# Substitutions in a minibinder against an Aeromonas simiae Dabb family protein

The binder covers a mostly helical surface on a Dabb family protein from Aeromonas simiae. Leucines, alanines and a proline form its nonpolar patches, with an asparagine, a histidine, a glutamate and arginines among them.

Target sequence: MIRQILLIEFAPATQSAEVAALRSAFLALPRQVPGVLSVECGIGDRPQEQGFSHSVLLTFADEAARLRCLNHPDRLALEAQLSRCTSRLAVFDYTLYPDDRVGTEQGG

Starting binder, 88 residues: GGSDERMVESFLKLLEQELTEEEAEEYFERFFEVLLKNGIPISEKQVERMIEVLYENHPDFSEETKERLVEIIEKYMKAAKKKKKKSS

Backbone model:
């Protein structure tokens, strides 16, 4: 499995409707792209000095699925939207190996 | 800023994978459509690299398909140059 984390700081002028549209577009990706296993969108709800206010966590079955997603028209449009409305964006991709998880698999 | 670099990097990695001709055409059309629609520039070096990776990884594509894919890139480059300014 492969994960991608986005940490988002929106520009001050960004409208709430724009944020909602980005959220909806990310959450739609599992239905549109084979191998996108899950998408989670988070809102920071604690006082933070780091500046990021939102997160997206994507889980892909494998590298092929990740690349299909990143080059899918809907994801490309999302990248363009993020470029227009964020003041900072951090993106971190990693392979999740079985030995890198403890306690998250106990129920399954 | 960094969005164009991520988009191009992901596209280059995609071109290194096994693709059907139909998939490649869809990816090329959508990629350059987004670049044009949003005014996202890419350099001549990035274009050269895309063509190089295409020919290196998909020698089995028909000549017609390869020509159509390169034509998509050339149409983008022409449209991008028409933004005012550029001549030689």
């Amino acid at each position: 499995m492969i994960r991608q984390i986005l940490l988002i700081e929106f520009a001050p002028a960004t409208q709430s409707a724009e944020v909602a549209a980005l959220r909806s577009a990310f959450l739609a990706l599992p239905r549109q792209v084979p191998g996108v296993l899950s998408v989670e969108c988070g809102i920071g709800d604690r006082p933070q000095e780091q500046g990021f206010s939102h997160s997206v966590l994507l889980t892909f079955a494998d590298e092929a699925a990740r690349l299909r997603c990143l080059n899918h028209p809907d994801r490309l449009a999302l990248e363009a939207q993020l470029s227009r409305c964020t003041s900072r964006l951090a993106v971190f991709d990693y392979t999740l190996y079985p030995d890198d998880r403890v306690g998250t698999e106990q129920g399954g | 800023g960094g969005s164009d670099e991520r988009m191009v990097e992901s596209f280059l990695k995609l071109l290194e994978q096994e693709l059907t001709e139909e998939e490649a055409e869809e990816y090329f059309e959508r990629f350059f459509e987004v670049l044009l629609k949003n005014g996202i520039p890419i350099s001549e070096k990035q274009v050269e690299r895309m063509i190089e990776v295409l020919y290196e990884n998909h020698p089995d594509f028909s000549e017609e398909t390869k020509e159509r894919l390169v034509e998509i890139i050339e149409k983008y480059m022409k449209a991008a140059k028409k933004k005012k300014k550029k001549s030689s």

The binder's first helix lies along target L67, L70, N71, L76 and E79, while its second reaches target N71, P73, L76, A80 and R84. All structures and effects of sequence changes here are computed, not measured. Each step starts from the best design so far.

## Step 1: M7Q

Computationally, the binder carrying M7Q binds far less favorably than the starting design. Binder M7, in the first helix, rests against target L76 and E79. With glutamine, no reliable binding arrangement emerges, perhaps because an amide is a poor partner for leucine.

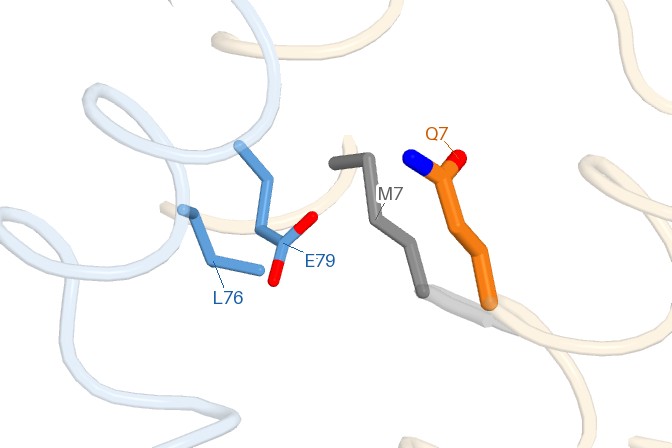
M7Q laid onto the earlier pose, with the old side chain gray, the new one orange and target L76 and E79 blue. Throughout, dashed lines are the polar contacts of just the one model drawn; the discussion ignores those that don't recur across predictions.

## Step 2: M7Q+K82E

Against the starting design, the prediction for M7Q+K82E is far worse. Binder K82, in the fourth helix, has no lasting contact with the target. Reversing its charge does not rescue M7Q, and the binder's placement stays uncertain.

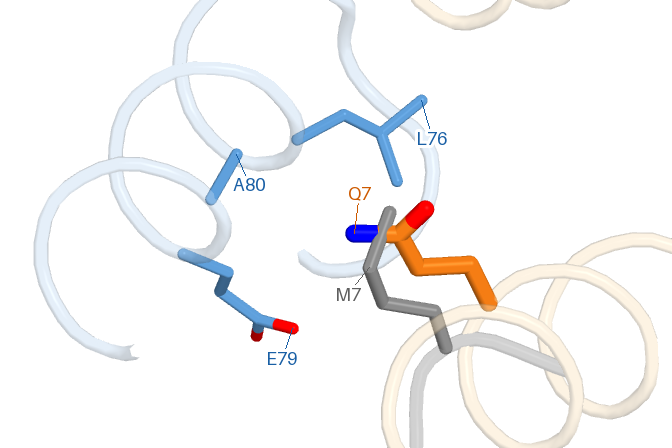
M7Q with target L76, E79 and A80.

## Step 3: Y27T+R30G

The Y27T+R30G variant is expected to bind less tightly than the starting design. In the binder's second helix, Y27 lies against target N71 and R30 against target P73. Threonine keeps no steady contact, and glycine only grazes target L76. Lost surface coverage may explain the cost, though neither substitution is tested alone.

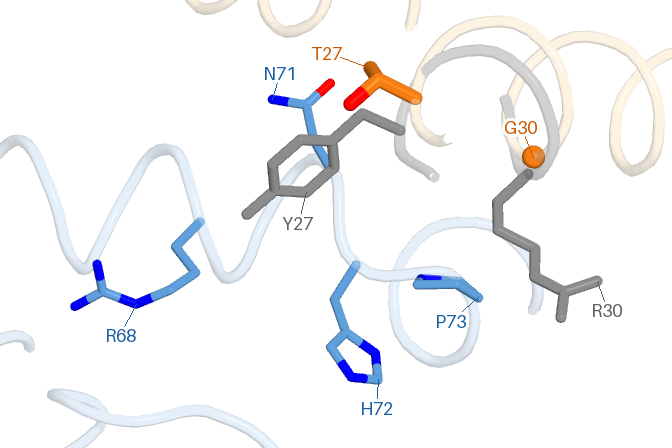
Y27T+R30G with target R68, N71, H72 and P73.

## Step 4: S10N

In the model, the binder carrying S10N binds more favorably and becomes the best design so far. At this first-helix position, serine and asparagine both touch target L70 and make a backbone hydrogen bond with target N71, so the contacts do not explain the gain.

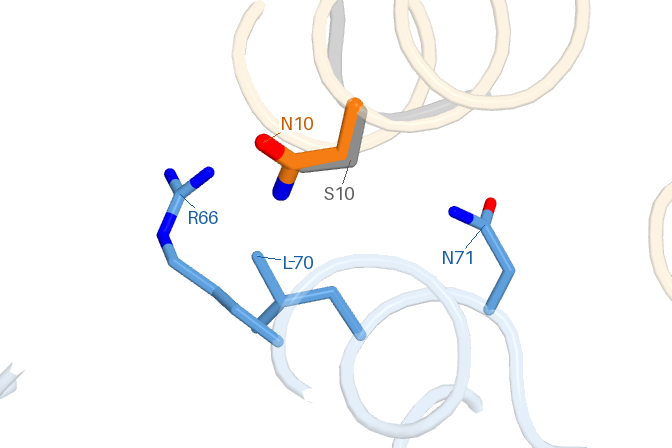
S10N with target R66, L70 and N71.

## Step 5: K13Y+V34A

For K13Y+V34A, the prediction is worse than for the S10N design. Binder K13 touches target L67 but sits near the like charge of target R66. Tyrosine keeps that leucine contact and hydrogen-bonds to target E63 and R66, while alanine at binder position 34 still meets target L76.

Elsewhere, binder N10 loses its hydrogen bond to target N71, and binder R6 comes near the positive target R75. These shifts, or the smaller alanine, may outweigh the new bonds.

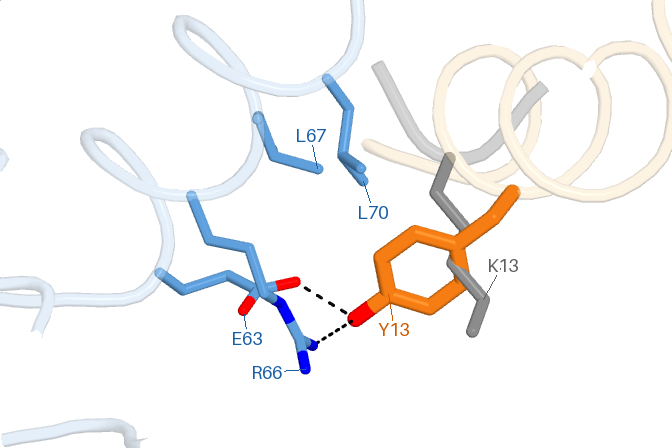
K13Y with target E63, R66, L67 and L70.

## Step 6: L19I

Taken alone, L19I is predicted to weaken binding greatly relative to the S10N design. Neither side chain at this binder loop position steadily touches the target, yet binder Y27 loses contact with target N71. The effect may be indirect, with leucine helping to position the second helix.

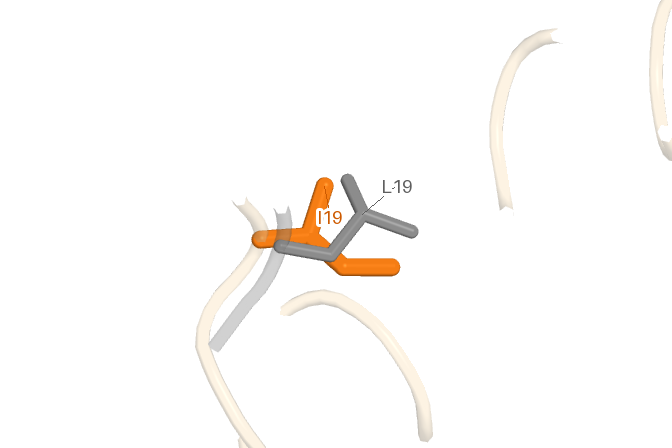
L19I, with no target residue close enough to be drawn.

## Step 7: L14F

Computationally, the binder carrying L14F binds far less favorably than the S10N design. Binder L14, in the first helix, fits against target L67 and N71, whereas the variant cannot be placed with confidence. Phenylalanine is also hydrophobic, but its rigid ring may not fit here.

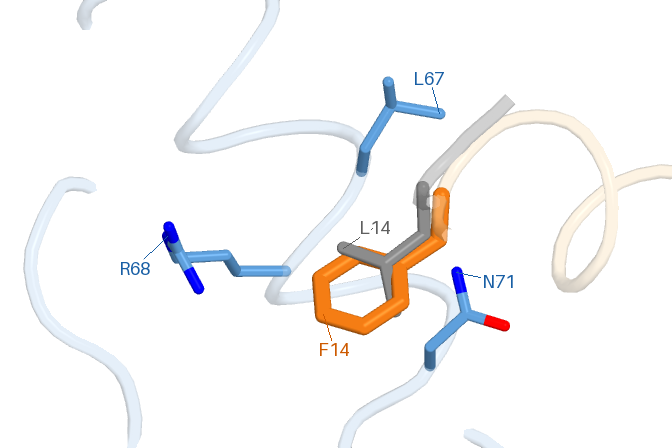
L14F with target L67, R68 and N71.

## Step 8: R30G+L35M

Set against the S10N design, R30G+L35M is predicted to be better, and both second-helix substitutions are carried forward. Glycine gives up the arginine's contact with target P73 and just brushes target L76. Methionine also brushes that leucine, where binder L35 had no steady contact.

Such faint contacts explain little. R30G also appears in the unfavorable pair of step 3, a reminder that a pair's result cannot be assigned to one member.

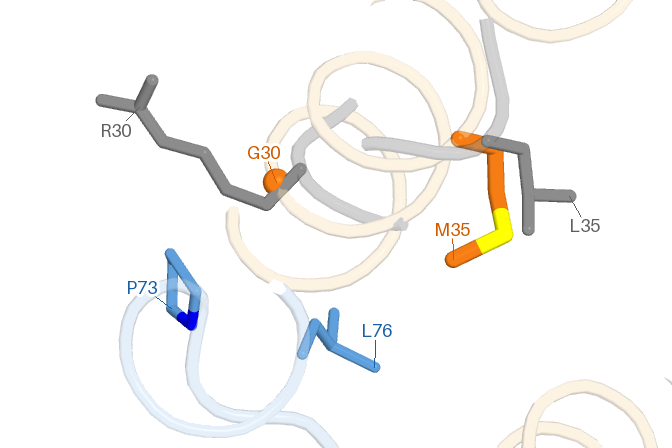
R30G+L35M with target P73 and L76.

## Step 9: E18L+F31H

The E18L+F31H variant is expected to bind far less tightly than the best design so far. Binder E18, in the loop, skims target R68, and binder F31, in the second helix, leans on target L76. The variant has no dependable pose. A polar histidine may suit that leucine poorly, but losing the glutamate could also matter.

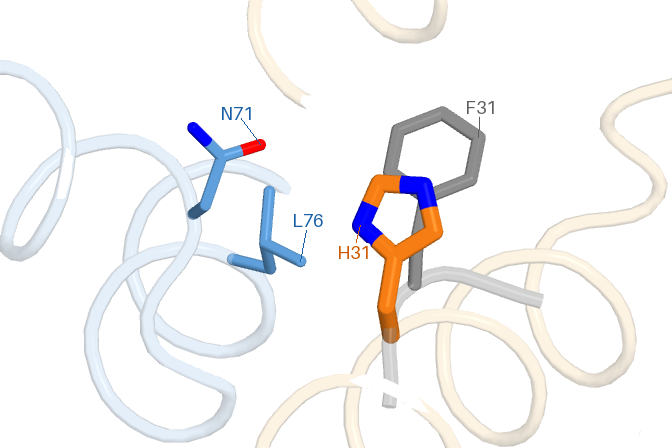
F31H with target N71 and L76.

## Step 10: F11M+F31Y

In the model, the binder carrying F11M+F31Y binds comparably to the best design so far and is not kept. In the first helix, methionine retains the backbone hydrogen bond of binder F11 to target N71 and adds packing there. Tyrosine still covers target L76.

New contacts form with target A64 and R68, while binder M7 leaves target E79, so gains and losses may cancel.

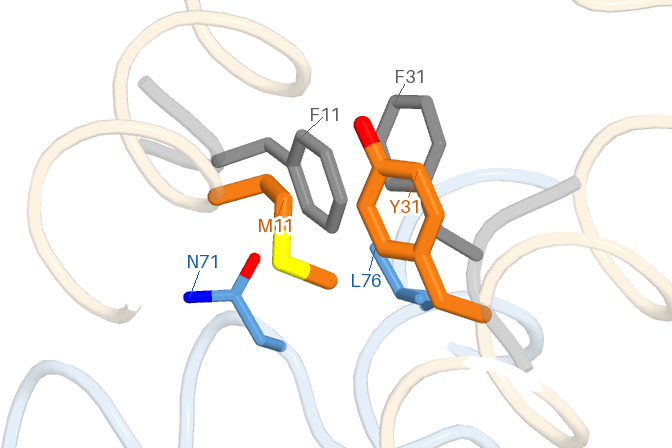
F11M+F31Y with target N71 and L76.

## Step 11: R6K+F31L

The prediction for R6K+F31L is far worse than for the best design so far. Binder R6, in the first helix, forms a salt bridge with target E79 that the shorter lysine loses despite its equal charge. Leucine hardly reaches target L76, which binder F31 covered. Binder M7 and N10 also lose packing on target E79 and L70, respectively. Shorter reach at either substituted position could be responsible.

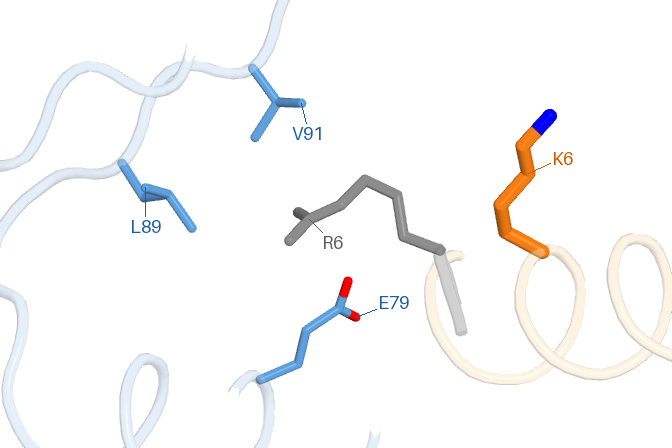
R6K with target E79, L89 and V91.

## Step 12: R6K+L14D

Taken together, R6K+L14D is predicted to bind far less tightly than the best design so far, and no trustworthy pose results. The pair replaces the arginine that bridges to target E79 and the leucine that meets target L67 and N71. Burying aspartate beside a leucine is probably costly, though R6K may contribute.

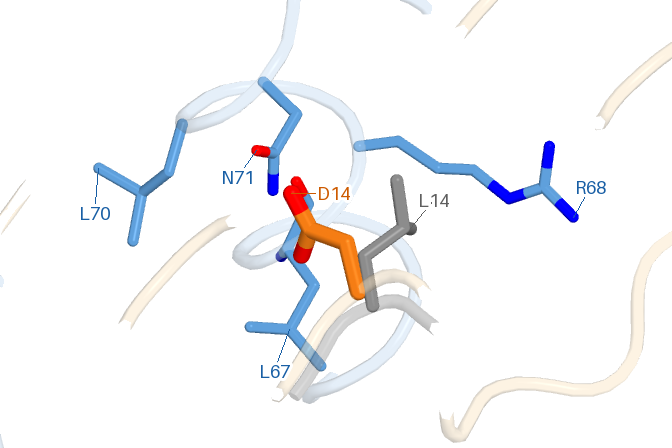
L14D laid onto the earlier pose, with target L67, R68, L70 and N71.

## Step 13: S3L+Q17L

Computationally, the binder carrying S3L+Q17L binds more favorably and becomes the best design so far. Binder position 3, in the first helix, only skims the target before and after. In the loop, binder Q17 touched target L67, whereas leucine covers both target A64 and L67. Binder E18 also gains a backbone hydrogen bond to target R68.

Wider nonpolar contact is a plausible reason, although Q17L is not tested alone.

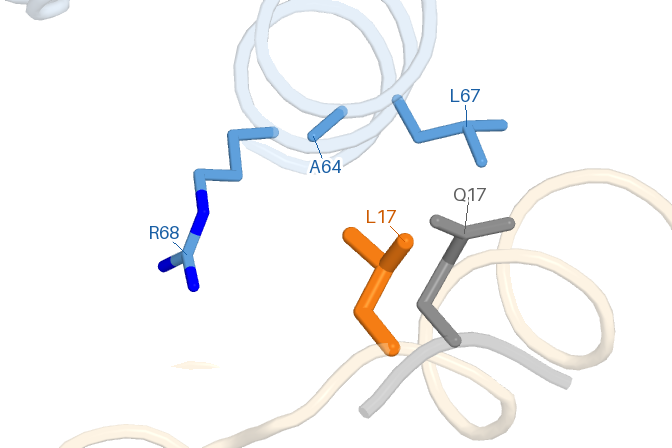
Q17L with target A64, L67 and R68.

## Step 14: M7K

Against the best design so far, M7K is predicted to be worse. Lysine keeps methionine's contact with target L76 and forms a salt bridge with target E79. The bridge may not repay the cost of stripping water from the charge. As with M7Q, a polar tip seems less suitable than methionine.

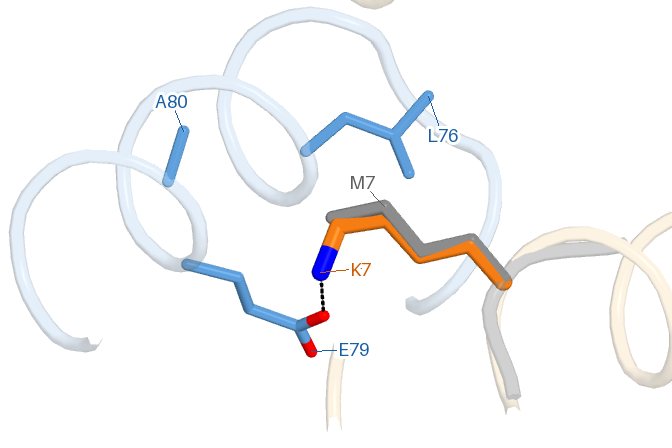
M7K with target L76, E79 and A80.

## Step 15: L19G

Taken alone, the L19G variant is expected to bind far less tightly than the best design so far. Binder L19 only grazes target R68, and glycine makes no steady contact. However, binder E23 loses its salt bridge to target R68, and binder Y27 leaves target R68 and N71. Together with L19I, this suggests that leucine's particular shape supports the neighboring helix.

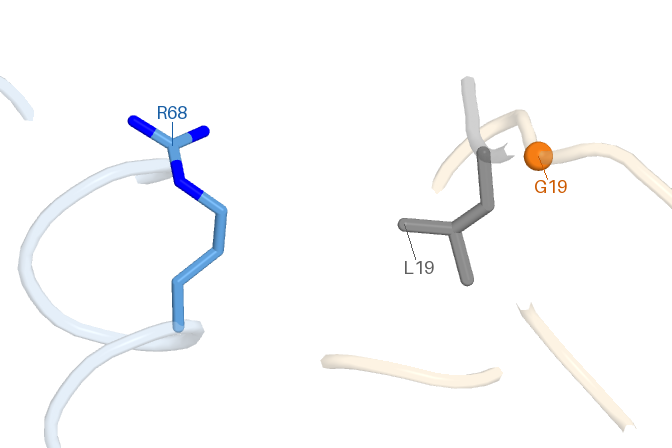
L19G with target R68.

## Step 16: L17D

In the model, the binder carrying L17D binds less favorably than the best design so far. Aspartate trades leucine's packing on target A64 and L67 for a salt bridge with target R68. Covering the nonpolar patch appears to be worth more than that charge pair.

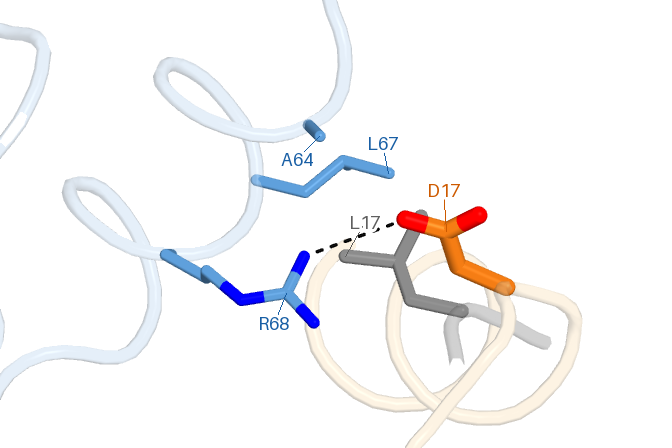
L17D with target A64, L67 and R68.

## Step 17: F11Y+L17I

For F11Y+L17I, the prediction is worse than for the best design so far. Tyrosine preserves the contacts of binder F11 with target N71. Isoleucine keeps target A64 but exchanges target L67 for R68. Binder Y27 gains a hydrogen bond to the backbone of target R68, while binder N10 leaves target L70. Poorer coverage of the target's leucines may be the cost, but neither substitution is isolated.

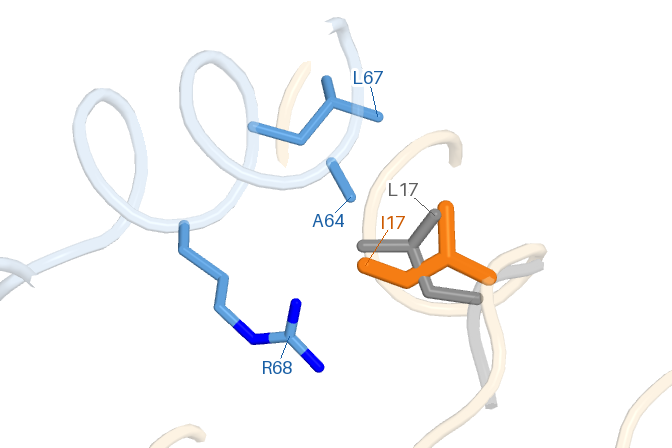
L17I with target A64, L67 and R68.

## The final design: S3L+S10N+Q17L+R30G+L35M

The overall best is the design from step 13, which is predicted to bind far better than the start and has a confidently modelled interface.

Final sequence: GGLDERMVENFLKLLELELTEEEAEEYFEGFFEVMLKNGIPISEKQVERMIEVLYENHPDFSEETKERLVEIIEKYMKAAKKKKKKSS

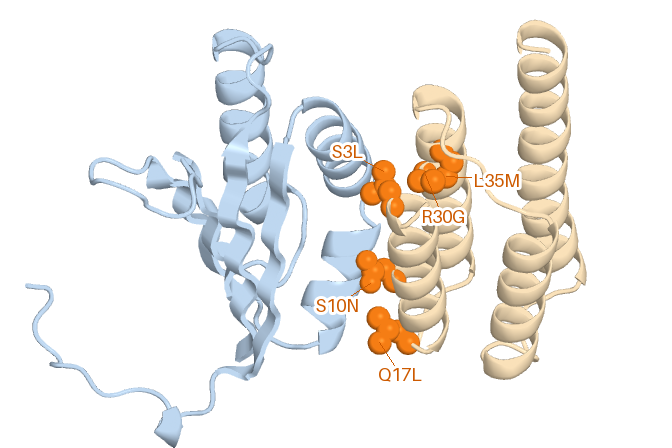
The final complex, with the target pale blue, the binder pale orange and side chains that differ from the start as orange spheres.

## What this target wants from a binder

The predictions favor well-fitted nonpolar side chains over the target's leucines. Binder M7, F31 and V34 cover target L76, while binder L14 and L17 cover target L67, with L17 extending to target A64. At binder position 31, phenylalanine or tyrosine appears acceptable, though the evidence comes only from paired substitutions.

Around these, the favored design pairs binder R6 with target E79, E23 with target R68, and N38 with target R84. Binder N10, F11 and Y27 gather around target N71, with asparagine preferred to serine at position 10. Leucine is favored at binder position 19 despite little direct contact.

The predictions argue against polar or charged replacements for binder M7, phenylalanine at 14, aspartate at 17, and isoleucine or glycine at 19. Pairs containing R6K, L14D, F31H or F31L also fare poorly. Where a salt bridge comes at the price of a nonpolar side chain, at binder positions 7 and 17, they favor keeping the nonpolar one.